Engineer: I have two sequences to start from. The target is ribosome-binding factor A from bacteria, a protein that helps the small ribosomal subunit mature.
Target sequence: MKSINLQRTESLLMELIPQALSNLDDERINSLPITGVNCKNGKYDAIVYFDGSDFDKDEIKAIISLLNRANGRIKSDVLASTSWYKCPNFTFVNDTSLEKSKHIEDLFAQIKKTKSSEE
The binder is an antibody Fv, heavy chain (HC) then light chain (LC), each numbered straight along its own sequence.
Starting design: VH: QVHLVQSGSELKKPGASVKVSCKASGYTSTYDYFKWVRQAPGQGLEWMGWIKIKTGNPAYAQGFTGRFVFSLDTSVDTAFLEISSLKTEDTGIYYCATDVRLRSQGQLSLRFTMEVWGRGTLVTVSS VL: QSVLTQPPSASGTPGQSVNISCSGSSSNGGLLFWYWYQQLPGTAPKLLIYRSKKRESGVPDRFSGSKSDTSASLAISGLRSEDEADYYCATEPLDSPIELFGGGTKLTVL

Modelled complex:
Amino acid sequence: MKSINLQRTESLLMELIPQALSNLDDERINSLPITGVNCKNGKYDAIVYFDGSDFDKDEIKAIISLLNRANGRIKSDVLASTSWYKCPNFTFVNDTSLEKSKHIEDLFAQIKKTKSSEE
Amino acid sequence: QVHLVQSGSELKKPGASVKVSCKASGYTSTYDYFKWVRQAPGQGLEWMGWIKIKTGNPAYAQGFTGRFVFSLDTSVDTAFLEISSLKTEDTGIYYCATDVRLRSQGQLSLRFTMEVWGRGTLVTVSS
Amino acid sequence: QSVLTQPPSASGTPGQSVNISCSGSSSNGGLLFWYWYQQLPGTAPKLLIYRSKKRESGVPDRFSGSKSDTSASLAISGLRSEDEADYYCATEPLDSPIELFGGGTKLTVL
């Protein structure tokens, strides 16, 4: 279970990262929806999930590359909005949870059909 | 609907200056940049750069970092292109353009391009 | 230095299909967001295709776009005389905030 302090850090980053993105000049990433933050190793490393469902694989690769190039500016803006001495390193990842949820729902629908016909 | 209205054609001599205006009409909170494109007579399109509406910060393409200045007057939703020390090779049509951000169904639906264009301003530089 | 190359001209007869190619150089670091513009004589450019494959509102479905790593193609099926125009590809290079235009392709409908 995550500590309350890590959960608070994740919640704060969920507010601050979109604000930092909105200040970027690059329109390809400055409005990108952030869907989650995971501080699995404490406050020094954060996995940042974005909604890439409107993009194909090549576009996702480009978006991640652009985010990595902007990482320093994003961290600087986030840090300036906190009393922290150091901002976590951000690793940006495409959120595939919607695609995974659809697959699981389809499997459950198929299982329901199979069980209904047996019964 | 957004429209871009550009100032009228200009006839100038080498060494003079010109200031082209581009006024946005309609709802303006849906776009981030004014972008500028040049087209010399019988030639293709050249991207000159942009100016960000929120900050007034310009960026210039290679070859346009000297005599070309982008500016804004946000009180009248107008962008400007000023060209100093005009040369005959500056002759051409100067277009302003902007993007319109679309957000549909609560999902990101971005266009990374110039959707709305002015009709162009012809600048002629001859002795 | 980044360059987009288009054939200077293309032609076809009414009802045929035509493809207009656009290629970039490897110095662009991968060209992933492709655009196509139509310029009718005496008019401003008009956006046809954005993000490589998406048609702008009001553009007939006989216009379509495709891409690969460093290239893009505009396909026009059911060619009509009013399609006679200049066509420009454009891209947003990954490593630059500055868009690039191709040199343009003059399409003639015979």
How does it sit?

Analyst: It straddles an acidic loop and the helix beside it. HC covers the target's loop from Leu24 to Ser31: HC Lys35 forms a salt bridge with target Glu27, HC Lys52 forms one with target Asp25, and HC Trp50 packs against that same Asp25. HC Phe112 lies across target Glu27, Arg28 and Phe55. LC Phe33 packs on target Arg28, Glu59 and Ala62, while LC Arg51 pairs with target Asp54 and Glu59. One oddity is that HC Asp99 and LC Glu92 both sit close to target Glu27, which is also negative.

Engineer: How far can I trust what follows?

Analyst: Structures and outcomes alike are computed, not measured: each variant is judged by how favorably a structure prediction model rates its interface. Whether any of these designs really binds is unknown.

Engineer: First variant: LC Leu32Phe with LC Arg51Asp. Leu32 packs on target Ala62, and Arg51 holds Asp54 and Glu59.

Analyst: It is far less likely to bind, by the model, so the starting design remains the baseline. The prediction offers no dependable placement, hence no new contacts to read. A likely factor is charge, since Asp51 would face two target acids where an arginine had paired with them. The Leu32 swap came along, so its share is unknown.

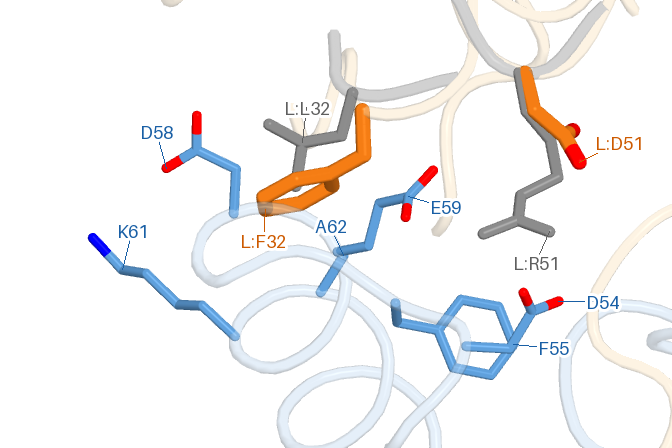
LC Arg51Asp and LC Leu32Phe, with the old side chains in gray, the new ones in orange and target residues Asp54, Phe55, Asp58, Glu59, Lys61 and Ala62 in blue. In every panel, a dashed line is a polar contact in that particular model; a bond that most other predictions lack is treated as absent in the text.

Engineer: Next, three swaps: HC Tyr33Lys, LC Phe33Asn and LC Asp95Trp. What do the old residues do?

Analyst: HC Tyr33 hydrogen-bonds to the backbone of target Asp25 and packs on Glu27. LC Phe33 packs on Arg28, Glu59 and Ala62, and LC Asp95 only grazes Arg69. The variant underperforms the baseline by a wide margin in silico and is dropped. Again the complex isn't placed with confidence. Losing two aromatic side chains from the contact surface may be part of it, but the three swaps can't be separated.

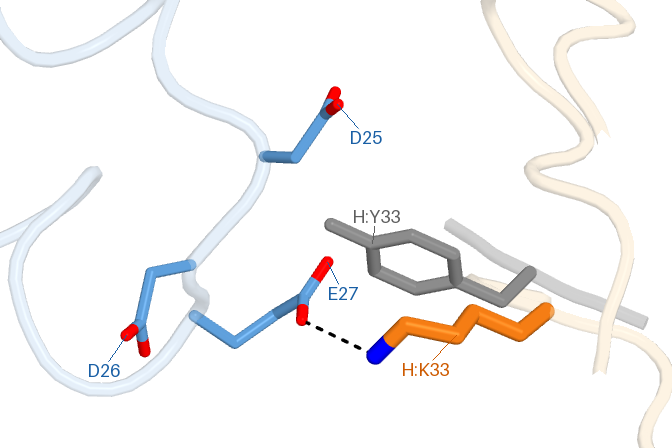
HC Tyr33Lys, shown with target residues Asp25, Asp26 and Glu27.

Engineer: Now a single swap, HC Phe112Pro, where the ring spans target Glu27, Arg28 and Phe55.

Analyst: This one comes out behind in the prediction, and the baseline stands. The model doesn't settle on a trustworthy arrangement. Proline is much smaller than phenylalanine and has no aromatic ring, so it probably can't cover the same three residues.

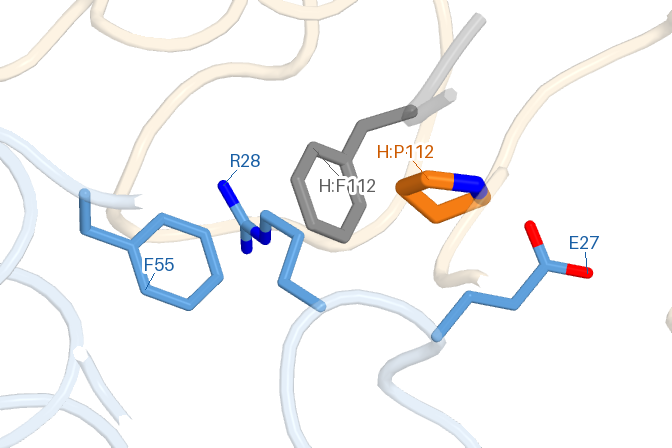
HC Phe112Pro, shown with target residues Glu27, Arg28 and Phe55.

Engineer: And LC Pro97Thr? Does Pro97 touch anything?

Analyst: Nothing steady on the target. Even so, the variant is less likely to bind, by the model, and isn't kept. The pose is too uncertain to interpret, and the contacts don't explain the drop.

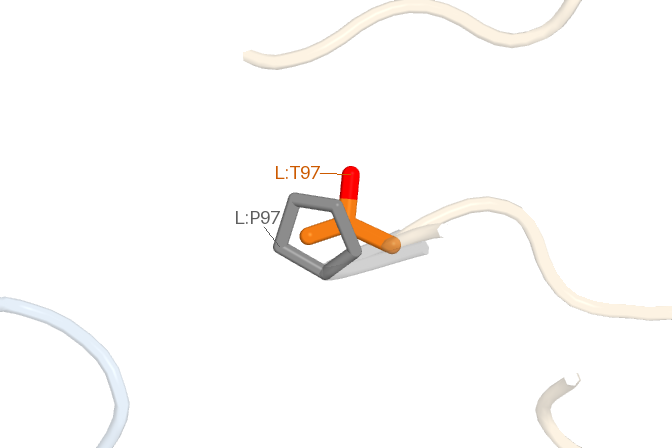
LC Pro97Thr, with no target residue close enough to be drawn.

Engineer: Then HC Arg111Asn plus LC Phe33Lys. Arg111 has no steady target contact, while Phe33 has its packing on Arg28, Glu59 and Ala62.

Analyst: In silico, it falls far short of the baseline, which is unchanged. No reliable pose emerges. Lysine lacks the aromatic surface of Phe33 and would bring a second positive charge near target Arg28, which may outweigh any attraction to Glu59. The Arg111 swap could also contribute.

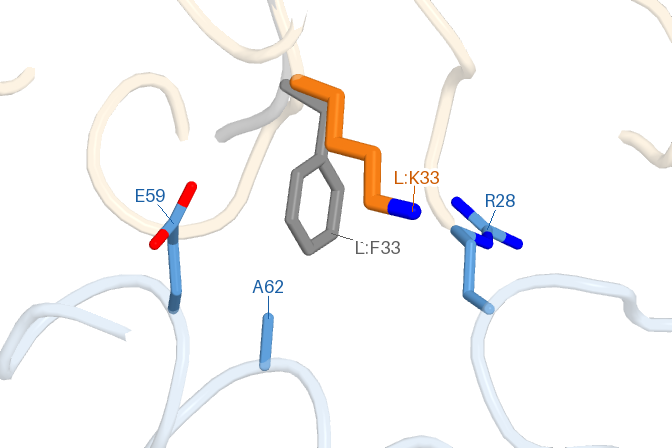
LC Phe33Lys, laid onto the earlier design's pose with target residues Arg28, Glu59 and Ala62.

Engineer: Back to HC Tyr33, this time Tyr33Phe alone. That removes the hydroxyl, and with it the hydrogen bond to the Asp25 backbone.

Analyst: The variant comes out far ahead in the prediction and becomes the new baseline. Phe33 now packs on target Asp25. Elsewhere, HC Asp32 gains a hydrogen bond to Asn30, LC Leu32 packs on Glu59, and the LC Ser96 backbone bonds to Arg28. The HC Lys52 salt bridge with Asp25 is lost, as is LC Leu94's packing on Leu66. Perhaps a less polar ring suits this spot better than one with a hydroxyl to satisfy, though the size of the gain goes beyond what these contacts explain.

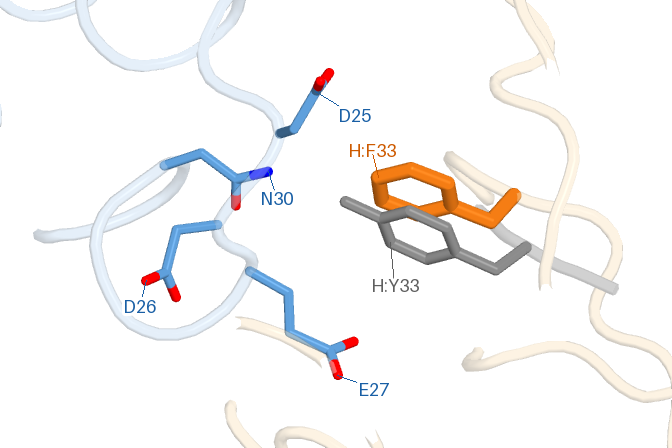
HC Tyr33Phe, shown with target residues Asp25, Asp26, Glu27 and Asn30.

Engineer: On that baseline, HC Trp50Pro with HC Thr113Val. Trp50 packs on target Asp25, and Thr113 just brushes Glu27.

Analyst: It underperforms in silico and the baseline holds. Pro50 has no steady target contact, while Val113 sits much as Thr113 did. HC Leu110 picks up packing on Ser31, evidently not enough to compensate. The likeliest reason is the loss of tryptophan's large surface over Asp25.

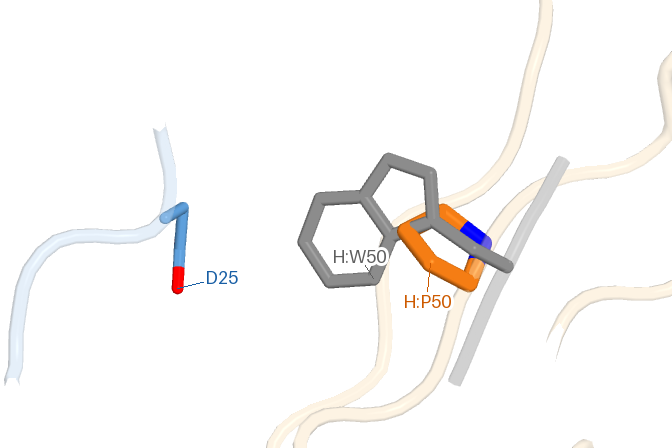
HC Trp50Pro, shown with target residue Asp25.

Engineer: Next, LC Glu92Val together with LC Pro97Thr, the swap we saw alone earlier.

Analyst: In this baseline Pro97 does touch the target, packing on Asp26. Glu92 packs on Arg28 and bonds to it through its backbone, but its charge sits near Glu27. The pair outperforms the baseline in silico and replaces it. Val92 keeps both Arg28 contacts, and Thr97 still packs on Asp26. HC Leu110 gains packing on Asp54, while LC Lys54 loses its salt bridge there. Removing a negative charge beside Glu27 is a plausible cause, but neither swap was tested alone on this baseline.

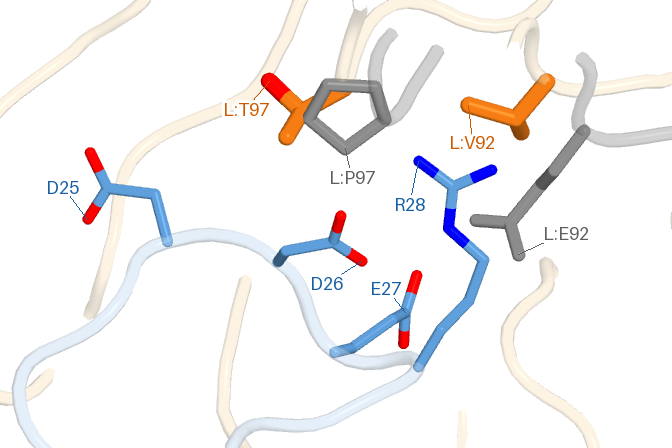
LC Glu92Val and LC Pro97Thr, shown with target residues Asp25, Asp26, Glu27 and Arg28.

Engineer: Three more at once: HC Phe112Gly, LC Phe33Gln and LC Val92Ile. The two phenylalanines have the packing you described, and Val92 holds Arg28.

Analyst: By the model, this variant is far less likely to bind, so nothing carries forward. Its pose can't be relied on. Two aromatic side chains disappear together, which probably matters more than the mild Val92Ile change, but that ranking is an inference.

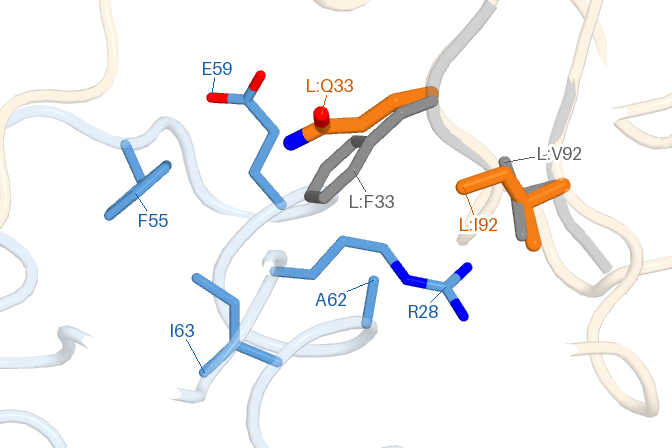
LC Phe33Gln and LC Val92Ile, laid onto the earlier design's pose with target residues Arg28, Phe55, Glu59, Ala62 and Ile63.

Engineer: What about the other acid near target Glu27? HC Asp99Leu would remove that charge too.

Analyst: It comes out behind in the prediction, and Asp99 stays. Leu99 does pack on Glu27, so the variant trades an apparent repulsion for a contact and still loses ground. The target contacts don't explain why.

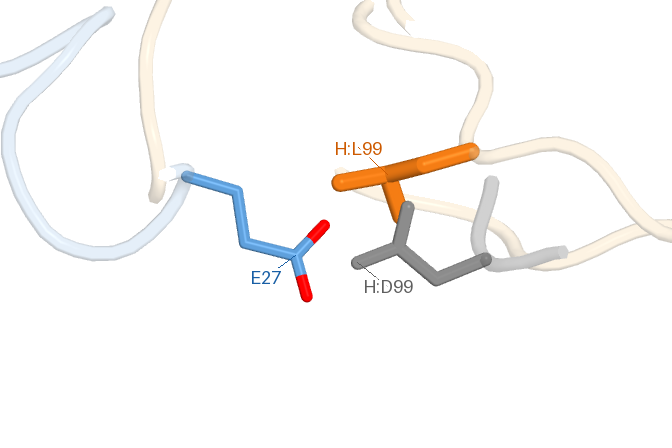
HC Asp99Leu, shown with target residue Glu27.

Engineer: LC Arg51Ser with LC Asp95Leu, then. Arg51 bonds to the Asp54 backbone, packs on Phe55 and pairs with Glu59; Asp95 is at the fringe, near Arg69.

Analyst: The baseline survives, as the variant is less likely to bind, by the model. Ser51 only skims Phe55 and Glu59. There are gains: Leu95 packs on Arg69, LC Phe33 reaches Phe55 and Ile63, and LC Lys67 pairs with Asp56. The short, uncharged serine can't replace arginine's salt bridge, which probably counts against it, though Asp95Leu isn't excluded.

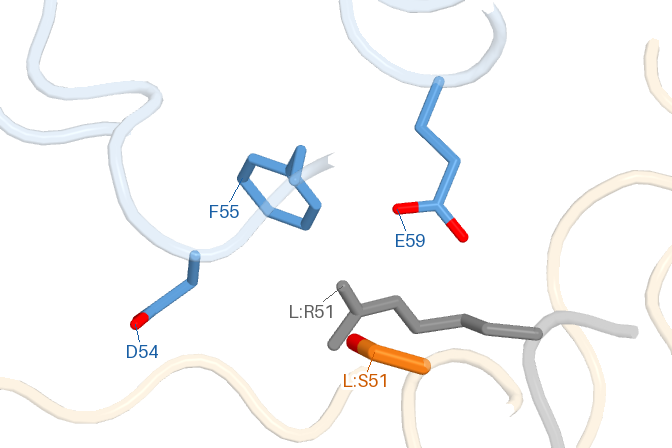
LC Arg51Ser, shown with target residues Asp54, Phe55 and Glu59.

Engineer: Try something bigger at LC 92: Val92Tyr, with LC Ser96Gln. Both old residues make backbone hydrogen bonds to target Arg28, and Val92 packs there too.

Analyst: The prediction puts it level with the baseline, so it isn't adopted. Tyr92 adds a hydrogen bond to Glu27 and packing on it, and both backbone bonds to Arg28 persist. HC Tyr31 also gains contacts with Asn30, and HC Phe33 packs on Glu27. More contacts bring no predicted gain here, and they don't show why.

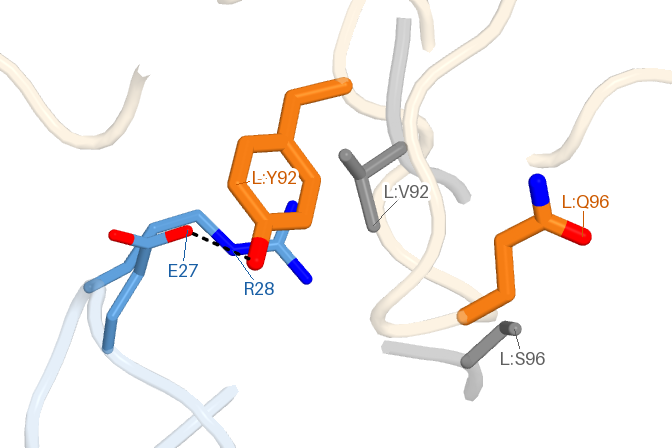
LC Val92Tyr and LC Ser96Gln, shown with target residues Glu27 and Arg28.

Engineer: HC Asp32Asn by itself? Asp32 hydrogen-bonds to target Asn30.

Analyst: No real difference in silico, and the baseline is kept. Asn32 merely comes near Asn30, while HC Phe33 gains packing on Glu27. The lost hydrogen bond was probably worth little, or the new packing offsets it.

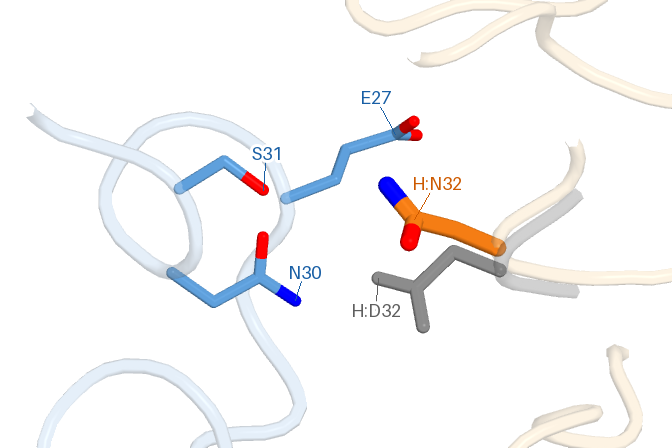
HC Asp32Asn, shown with target residues Glu27, Asn30 and Ser31.

Engineer: Now three LC swaps at the edge: Gly30Lys, Lys54Tyr and Ile98Asp. Gly30 is near target Asp58, Lys54 near Asp54, and Ile98 has no steady contact.

Analyst: The trio comes out ahead in the prediction and becomes the baseline. Yet none of the new residues gains a firm hold: Lys30 and Asp98 have no steady target contact, and Tyr54 only skirts Asp54 and Glu59. The visible gains are nearby, with LC Lys53 pairing with Asp56 and the LC Leu94 backbone bonding to Arg28. The contacts don't show which swap helps.

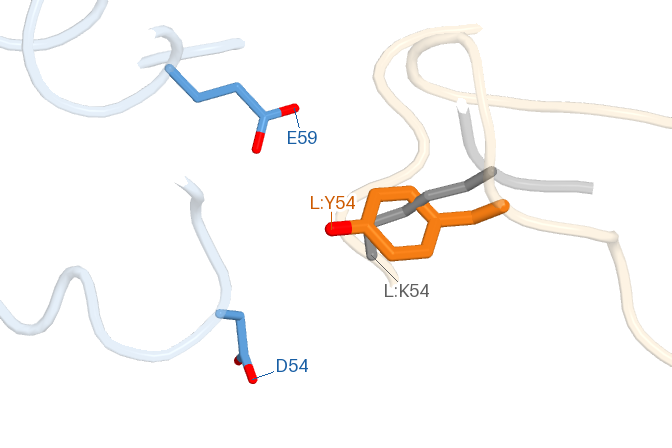
LC Lys54Tyr, shown with target residues Asp54 and Glu59.

Engineer: HC Phe33Trp, HC Asp99Pro and LC Phe33Ile next. HC Phe33 now packs on both Asp25 and Glu27, and the other two are as before.

Analyst: It trails the baseline badly in silico and is rejected. Trp33 keeps both contacts and Pro99 packs on Glu27, but LC Ile33 has no steady target contact. HC Lys52, Lys54 and Arg101 also lose contacts with Asn23, Ser22 and Ser31 respectively. Isoleucine is greasy but not aromatic, so the missing ring on LC is a reasonable suspect, not a proven one.

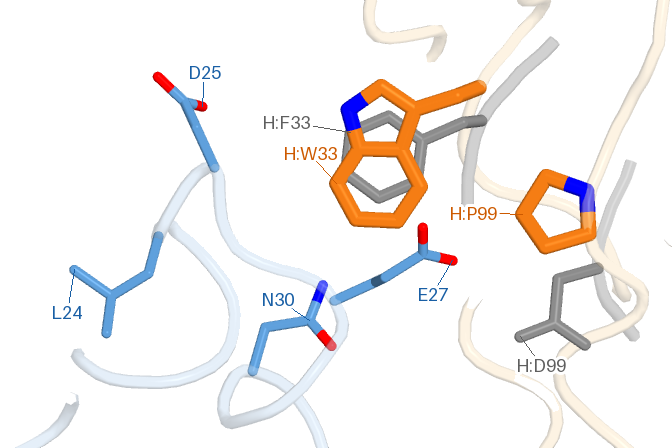
HC Phe33Trp and HC Asp99Pro, shown with target residues Leu24, Asp25, Glu27 and Asn30.

Engineer: So keep the ring: LC Phe33Tyr, with LC Pro93Asn. Pro93 makes a backbone hydrogen bond to target Arg28.

Analyst: By the model, this is far less likely to bind, and the baseline is untouched. No credible pose comes with it. An aromatic ring at LC 33 is therefore not sufficient in this pairing. The added hydroxyl may not suit a packed site, but Pro93Asn could equally be responsible.

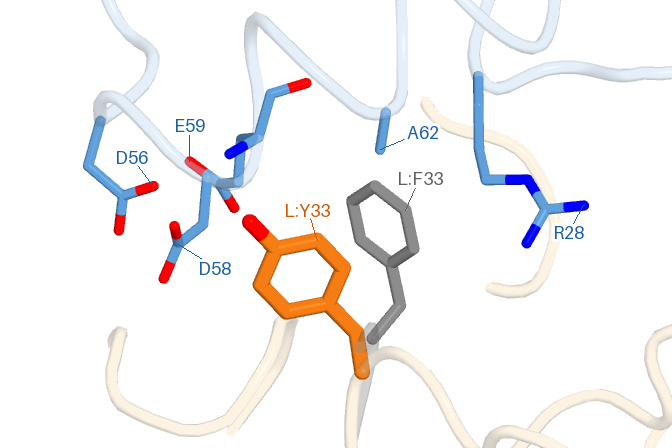
LC Phe33Tyr, laid onto the earlier design's pose with target residues Arg28, Asp56, Asp58, Glu59 and Ala62.

Engineer: And LC Ser96Pro with LC Thr97Ile? Ser96 bonds to Arg28 through its backbone, and Thr97 packs on Asp26.

Analyst: The variant comes out behind in the prediction, leaving the baseline in place. Ile97 packs on Asp25 and Asp26, and HC Lys52 regains its salt bridge with Asp25, but Pro96 has no steady target contact. Losing the backbone bond to Arg28 is a plausible reason, since proline is poorly suited to such bonds.

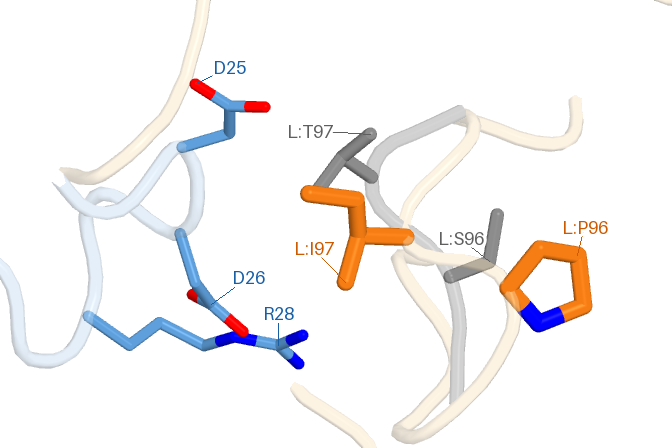
LC Thr97Ile and LC Ser96Pro, shown with target residues Asp25, Asp26 and Arg28.

Engineer: If that was the last variant, which design is best overall?

Analyst: The one carrying HC Tyr33Phe and LC Glu92Val, Pro97Thr, Gly30Lys, Lys54Tyr and Ile98Asp. It is predicted to be far more likely to bind than the starting design.
Final design: VH: QVHLVQSGSELKKPGASVKVSCKASGYTSTYDFFKWVRQAPGQGLEWMGWIKIKTGNPAYAQGFTGRFVFSLDTSVDTAFLEISSLKTEDTGIYYCATDVRLRSQGQLSLRFTMEVWGRGTLVTVSS VL: QSVLTQPPSASGTPGQSVNISCSGSSSNGKLLFWYWYQQLPGTAPKLLIYRSKYRESGVPDRFSGSKSDTSASLAISGLRSEDEADYYCATVPLDSTDELFGGGTKLTVL

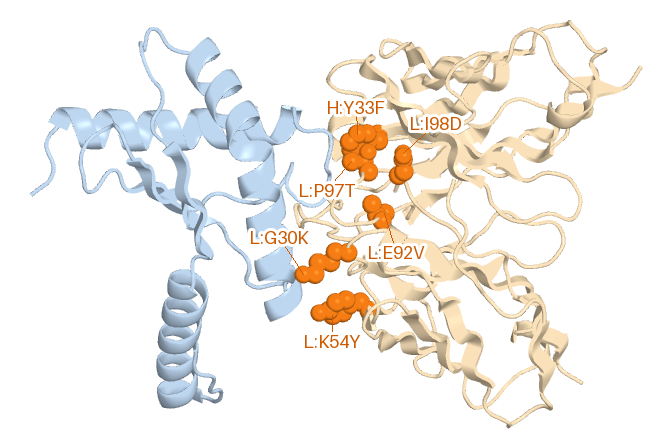
The whole final complex, with the target in pale blue, the binder in pale orange and the side chains that differ from the start as orange spheres.

Engineer: What does this target want from a binder, then?

Analyst: The predictions favor large, mostly apolar side chains over the target's acidic loop, with positive charges placed to meet its acids. At HC 33, phenylalanine is the clearest single gain; lysine and tryptophan appeared only in losing combinations. HC 112 favors phenylalanine, since proline alone does worse and glycine sits in a failed trio. HC 50 appears to want tryptophan's breadth over Asp25.

On LC, Phe33 is the residue to leave alone: asparagine, lysine, glutamine, isoleucine and tyrosine all fall far behind, though always with other swaps. LC 51 favors arginine facing Asp54 and Glu59; aspartate and serine both lose, again in company. LC 92 tolerates valine or tyrosine holding Arg28, and losing glutamate's charge near Glu27 probably helps. LC 96 seems to need its backbone bond to Arg28, so avoid proline there.

Engineer: Any rules I shouldn't overextend?

Analyst: Removing like charge isn't always favored, because HC Asp99Leu loses. Extra contacts don't guarantee a gain, as LC Val92Tyr with Ser96Gln shows. And context matters: LC Pro97Thr falls behind alone on the starting design, yet belongs to a winning pair later. The LC trio at 30, 54 and 98 is best kept together until each swap is tested separately.